# A nanobody against the recombinase XerC

How can a binder cover greasy side chains that are interleaved with charged ones? This site on the recombinase XerC from Betaproteobacteria poses that problem: its helices and an adjoining loop mix leucines and isoleucines with glutamates, arginines and lysines. All structures and binding effects described here are computed, and none is an experimental finding.

Target sequence: MENHMLRYLTPEERKRLFKAAGQSNDIYARRDSAIIRGLYFSAERVGEFALMTVGDAEAALADKYHFIPKENRKGGKRDHSVYVTLGLSKALRDLLEIRILITGEEKPAKTAPLLVSRQSTDRPMTVRSIELRLKKWAIAAGLTDKFSPHWLRHTRAIDIMRRSKAADPRGVVKAALGHNSIASTGVYTGVLREDVENTLDDLDRHQGNRITRAELRRRFDRRHNDD

Starting nanobody: QVQLVESGGGLVQAGGSLRLSCTASGRIFEDLSFAWFRQAPGKERDRVSAIGSEGSISWYHDSVKGRFTISRDNAKNTVYLQMNSLKPEDTAVYYCAALGLKYYPDGDRARYWGQGTQVTVSS

The predicted pose of the binder on its target:
């Protein structure tokens, strides 16, 4: 019951996946690498990402947010804006450049798809094509053949939960993934036990390994002010 | 404005090799992608290869894949086309082209052309 909701990548598995496609000199492998990075950094659903046009990508780079209208979202209840981090920015710039190199189109229409079909550059890649290509890279990286693009979205959510410095990381996940409620975010609170232990040990190590000069002064003063 | 000067063309026997160079002037070389085109007599200008602004992403026409290698040296403001295993069908005037990349601050996507260099491959 519980384990099907935690399909995600460890940091090592993610590094292997990013590297597998990114080291190839084949331009379509480089495109797949940028798609993998884009999906991870944006936490977008693959269907949302696949709908991106050239104009959408350019606007996202200029505005620092990728706007996804509610009509393009599962459930269709509210618009979502994805913050463009440095990692997402690099992925989008790579995809725009790769598009130019593949198609030779210097000035594509703003409505032209960002991800073009290999068979016909007039047409977008299908979600199914993206899924199949990413699965092949996952297998080449030594991952399970059950990999799907949604694992990248889950991995991003889990990484936010582990590494966010916010007082409530669930609020950050909700915002990043475009969840309507914190209840939808709750599936990510079940992190691995060793990750919790490691995080707590790391926090205590930093705090316990460094006493400030101010604290030493305060301890000294307290000893002398008991009277 | 970008100015392009090609060199390295010439006469070569089939199976031989040539390396074309394209030197660009302009302060935005690192922001540009480049392509090599070729035009045989009586034919339209065809794109042969292209390279991205960082040099890590390249594209090749199927007719040259495996034989030609495009590269760039940003320190020398130069793009190269290494042509190996040349065939008589590769005979053409080769042109270097620079593209302005829309997603960069400059936003200019106009294509700039060199004057061309002749490559002749004899049987």
């Amino acid at each position: 019951m519980e384990n099907h909701m935690l399909r995600y990548l460890t940091p090592e598995e993610r590094k292997r996946l990013f590297k597998a496609a990114g080291q190839s000199n084949d331009i379509y492998a480089r495109r797949d690498s940028a798609i993998i990075r884009g999906l991870y950094f944006s936490a977008e659903r693959v269907g949302e990402f696949a709908l991106m046009t050239v104009g959408d990508a350019e606007a996202a780079l200029a505005d620092k947010y990728h706007f996804i209208p509610k009509e393009n979202r599962k459930g269709g209840k509210r618009d979502h804006s994805v913050y463009v981090t440095l990692g997402l920015s690099k992925a989008l710039r790579d995809l725009l450049e790769i598009r130019i190199l593949i198609t030779g189109e210097e000035k594509p229409a703003k409505t032209a798809p960002l991800l073009v079909s290999r068979q016909s550059t007039d047409r977008p890649m299908t979600v199914r094509s993206i899924e199949l290509r990413l699965k092949k890279w996952a297998i080449a990286a030594g991952l399970t053949d059950k990999f799907s693009p949604h694992w990248l979205r889950h991995t991003r959510a889990i990484d936010i939960m582990r590494r966010s410095k916010a007082a409530d990381p669930r609020g950050v996940v909700k915002a990043a993934l475009g969840h309507n409620s914190i209840a939808s975010t709750g599936v990510y609170t079940g992190v691995l036990r060793e990750d919790v232990e490691n995080t707590l040990d790391d926090l205590d190590r930093h705090q316990g390994n460094r006493i400030t000069r101010a604290e030493l002064r305060r301890r000294f003063d307290r000893r002398h002010n008991d009277d | 404005q970008v100015q392009l000067v090609e060199s390295g063309g010439g006469l070569v026997q089939a199976g031989g090799s040539l390396r074309l160079s394209c030197t660009a002037s302009g302060r935005i070389f690192e922001d540009l992608s480049f392509a090599w085109f070729r035009q045989a007599p009586g034919k339209e200008r065809d794109r042969v290869s292209a390279i991205g602004s960082e040099g890590s992403i390249s594209w090749y026409h199927d007719s040259v894949k495996g034989r030609f290698t495009i590269s760039r040296d940003n320190a020398k403001n130069t793009v190269y086309l290494q042509m190996n295993s040349l065939k008589p069908e590769d005979t053409a005037v080769y042109y270097c082209a620079a593209l302005g990349l829309k997603y960069y601050p400059d936003g200019d996507r106009a294509r700039y052309w060199g004057q061309g260099t002749q490559v002749t491959v004899s049987s």

Numbering runs sequentially along each chain, without an antibody scheme. Every swap is made in the nanobody, and each mutant is built on and compared with the current lead, initially the starting design.

## The helical face and the adjoining loop

Gly52 to Ile is predicted to impair binding severely. This CDR2 glycine only grazes the target's Glu97 and Leu101, and with isoleucine no reliable complex emerges. A branched side chain probably lacks room so close to the helix.

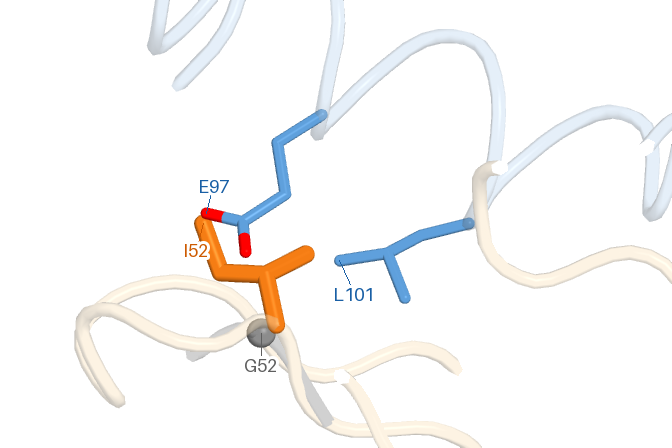
Gly52 to Ile, overlaid on the earlier pose near Glu97 and Leu101, with the old side chain gray, the new one orange and target residues blue. Here and below, any dashes link polar atoms that lie close in one sampled model; the text counts only contacts that most of the models share.

Gly52 to Val also brings a large predicted loss and no dependable pose. Valine is one carbon smaller than isoleucine but still branches next to the backbone, so it may crowd the same target residues.

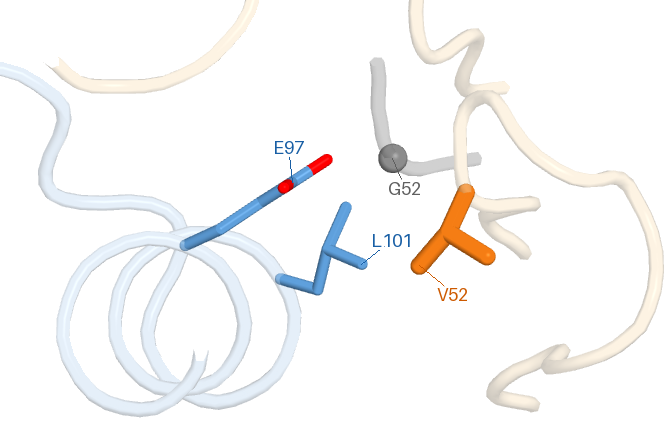
Gly52 to Val beside the target's Glu97 and Leu101.

Leu99 to Arg, in CDR3, leaves predicted binding about the same. Leucine rests against the target's Glu106; arginine keeps that contact, reaches Ile100 and hydrogen-bonds to the backbone of Glu105 and Glu106. However, the nanobody's Lys102 loses its packing and salt bridge with the target's Glu58, perhaps offsetting the additions. Leucine stays.

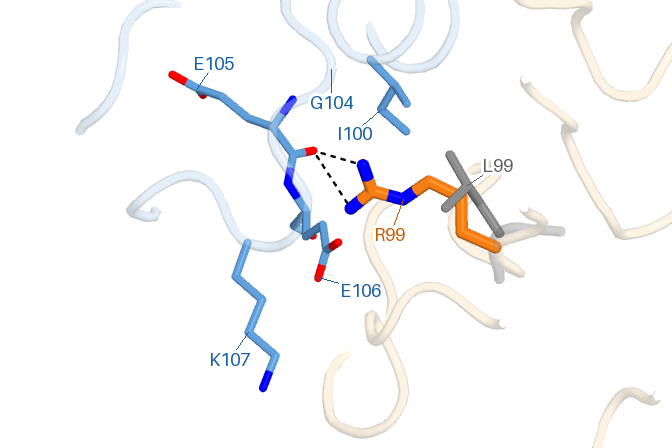
Leu99 to Arg with the target's Ile100 and Gly104 through Lys107.

With Gly52 to Tyr, the mutant is expected to be a much weaker binder. It has no convincing placement, which suggests that the gap beside the target's Glu97 and Leu101 cannot take an aromatic ring.

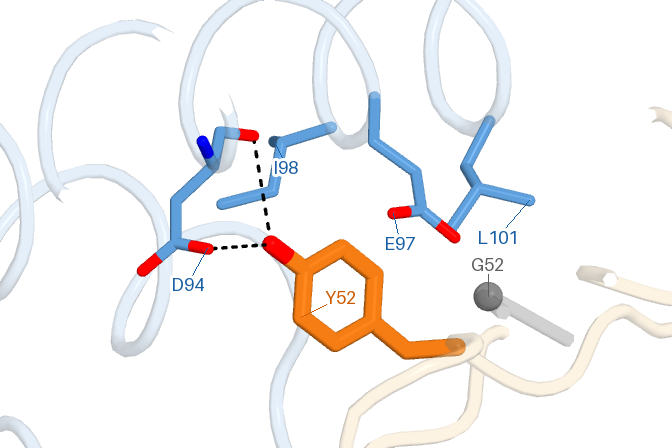
Gly52 to Tyr near the target's Asp94, Glu97, Ile98 and Leu101.

Gly52 to Pro ranks far lower, again without a trustworthy pose. Proline is compact, but it restricts the backbone and removes an amide hydrogen, so it may distort CDR2 where the loop meets the target.

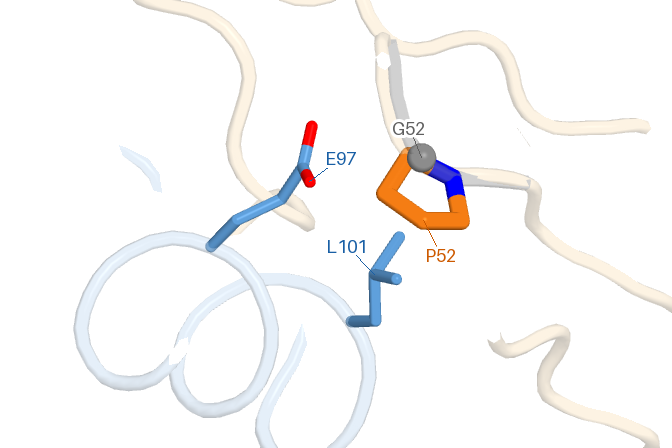
Gly52 to Pro, overlaid on the earlier pose by the target's Glu97 and Leu101.

Ala50 to Tyr is predicted to weaken binding. This CDR2 alanine lightly touches the target's Leu101, and the mutant cannot be placed with confidence. The ring is plausibly too bulky for the space. The starting design remains the current lead.

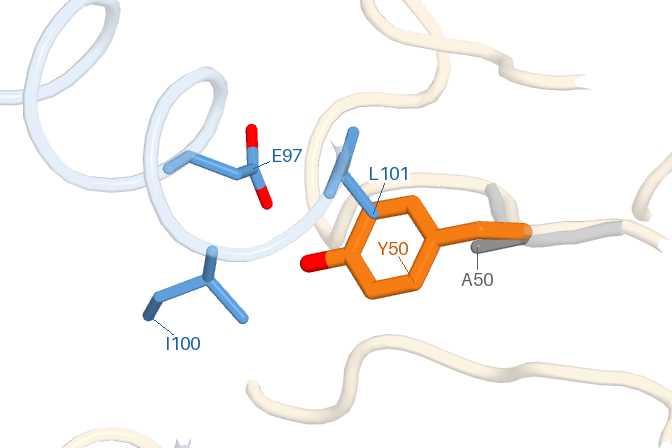
Ala50 to Tyr, overlaid on the earlier pose near the target's Glu97, Ile100 and Leu101.

## CDR3 and the surroundings of Glu97

Tyr103 to Phe gives a large predicted gain and becomes the current lead. Both CDR3 rings lie against the target's Leu61, Arg93 and Leu96. Elsewhere, the nanobody's Leu99 gains contact with the target's Ile100, while its Arg111 loses a hydrogen bond to the target's Gly104 backbone. Removing the hydroxyl may spare the cost of stripping water from a polar group in a largely nonpolar patch.

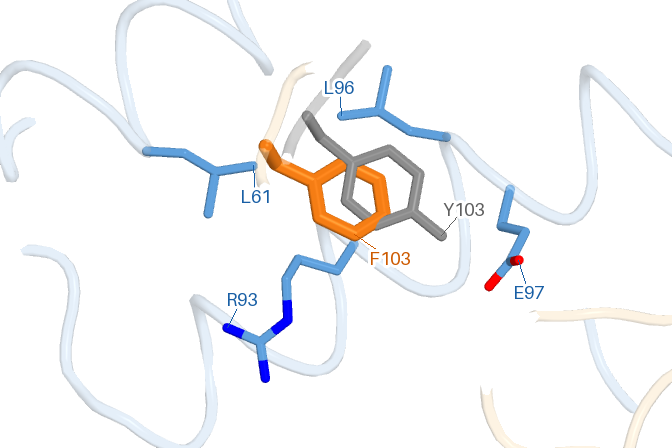
Tyr103 to Phe among the target's Leu61, Arg93, Leu96 and Glu97.

After Tyr104 to Leu, predicted binding is far weaker. The tyrosine has no persistent target contact, and leucine merely brushes the target's Glu106. The nanobody's Ser33 gains a hydrogen bond to the target's Glu97, and its Arg109 leaves the target's Lys107. These shifts hardly explain so large a loss; the tyrosine may support the shape of CDR3.

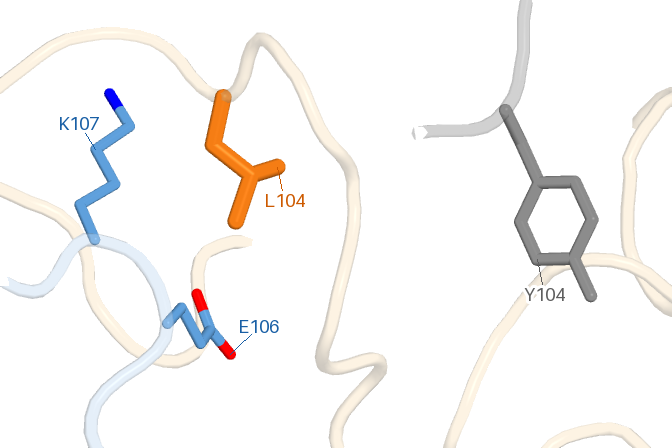
Tyr104 to Leu near the target's Glu106 and Lys107, with the old binder overlaid on the new pose.

Ser53 to Gly is predicted to impair binding greatly. This CDR2 serine hydrogen-bonds to the target's Glu97 through both backbone and side chain, whereas glycine keeps only the backbone bond. The nanobody's Phe103 also loses contact with the target's Arg93. The hydroxyl is likely important as a partner for the carboxylate, and glycine may loosen the loop too.

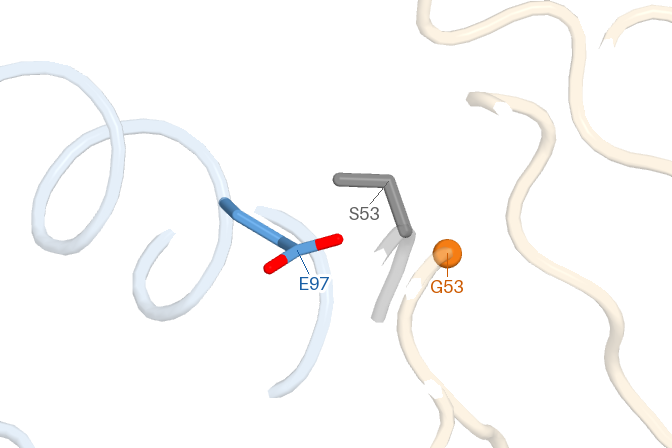
Ser53 to Gly facing the target's Glu97.

Leu99 to Phe ranks lower. The ring meets the same target residues as leucine, Ile100 and Glu106, and the nanobody's Tyr104 gains contact with the target's Ala62. But Lys102 and Phe103 lose their respective links to the target's Glu58 and Arg93. A rigid ring may displace CDR3 in a way that flexible arginine need not.

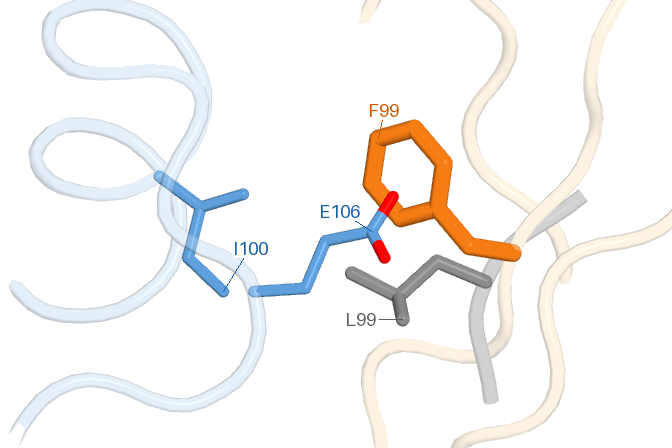
Leu99 to Phe beside the target's Ile100 and Glu106.

Ser33 to Leu, in CDR1, is predicted to improve binding and is carried forward. Serine scarcely reaches the target's Glu97, while leucine packs against both Glu97 and Ile100. Covering more nonpolar surface apparently outweighs two lost interactions: a hydrogen bond from Ser56 to the target's Arg30, and the salt bridge from Lys102 to the target's Glu58.

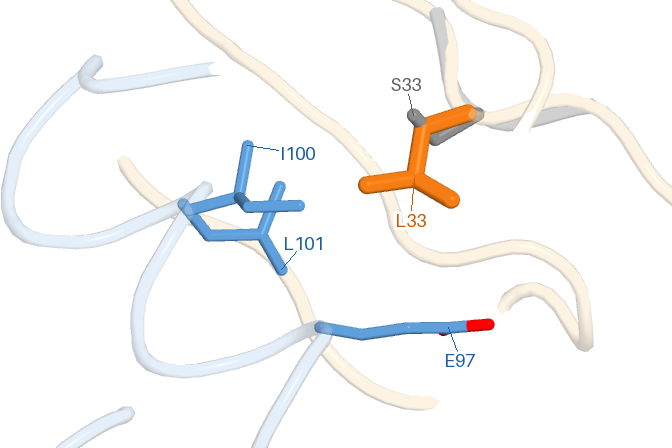
Ser33 to Leu with the target's Glu97, Ile100 and Leu101.

## CDR2 and the charged border

Gly52 to Ala is expected to make a stronger binder, and this mutant becomes the current lead. The methyl group turns a glancing touch into packing on the target's Glu97. Leu33 now reaches the target's Leu101, and the Ser56 and Lys102 interactions return. The nanobody's Arg47 loses a hydrogen bond to the target's Ile102 backbone, while its Glu54 leaves both a salt bridge with the target's Lys90 and a repulsive approach to Asp94. The gap seems to fit one methyl, although the larger residues were tried on the starting design.

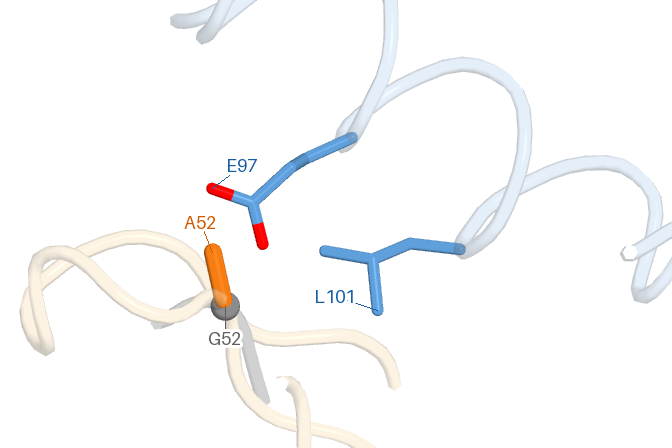
Gly52 to Ala beside the target's Glu97 and Leu101.

Arg109 to Asn produces no clear change in predicted binding. In the current lead, this CDR3 arginine pairs with the target's Glu58 and lies against Lys107; asparagine retains only the Lys107 contact. The salt bridge apparently adds little, perhaps because water competes for both charges. Arginine stays.

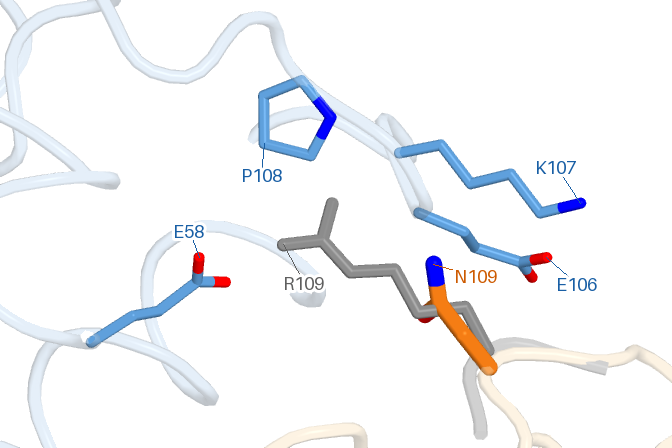
Arg109 to Asn near the target's Glu58, Glu106, Lys107 and Pro108.

Glu54 to Ser ranks about level and is not kept. This CDR2 glutamate now only skims the target's Arg30, Lys90, Asp94 and Glu97, and serine skims just Lys90 and Glu97. Ser56 loses its side-chain hydrogen bond to the target's Arg30. With such light contact, position 54 probably contributes little.

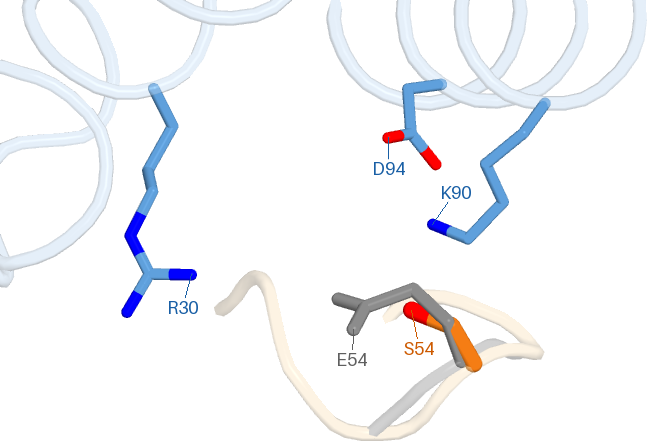
Glu54 to Ser near the target's Arg30, Lys90 and Asp94.

## The interface as a whole

The best design combines Tyr103 to Phe, Ser33 to Leu and Gly52 to Ala. It has a confidently modelled interface and is expected to be a much stronger binder than the starting nanobody.

Final nanobody: QVQLVESGGGLVQAGGSLRLSCTASGRIFEDLLFAWFRQAPGKERDRVSAIASEGSISWYHDSVKGRFTISRDNAKNTVYLQMNSLKPEDTAVYYCAALGLKFYPDGDRARYWGQGTQVTVSS

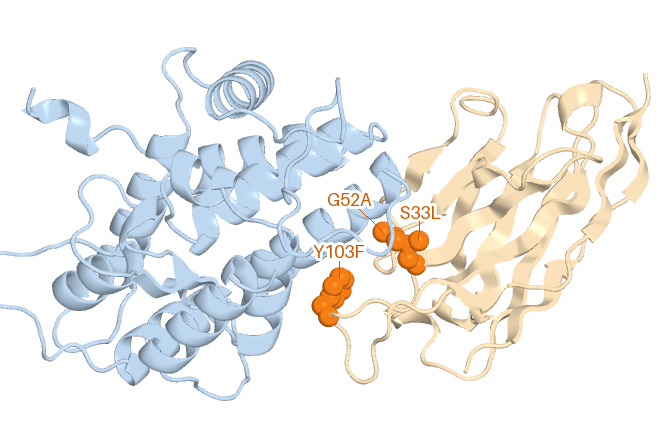
The final complex, with the target pale blue, the nanobody pale orange and the changed side chains as orange spheres.

The predictions favor close nonpolar packing around a well-partnered Glu97 on the target. They prefer phenylalanine at nanobody position 103 against the target's Leu61, Arg93 and Leu96, and leucine at 33 over its Ile100 and Leu101. Against Glu97, they favor alanine at 52 and the hydroxyl of Ser53. The nanobody's Ile57 and Trp59 also cover the target's Ile27 and Leu101, though neither was varied.

The predictions disfavor branched residues, tyrosine or proline at 52, tyrosine at 50 and phenylalanine at 99, and they argue for keeping Tyr104 despite its lack of steady contact. Charges at 54 and 109 each appear dispensable, so fit along the target's helix seems to matter more than these peripheral charges.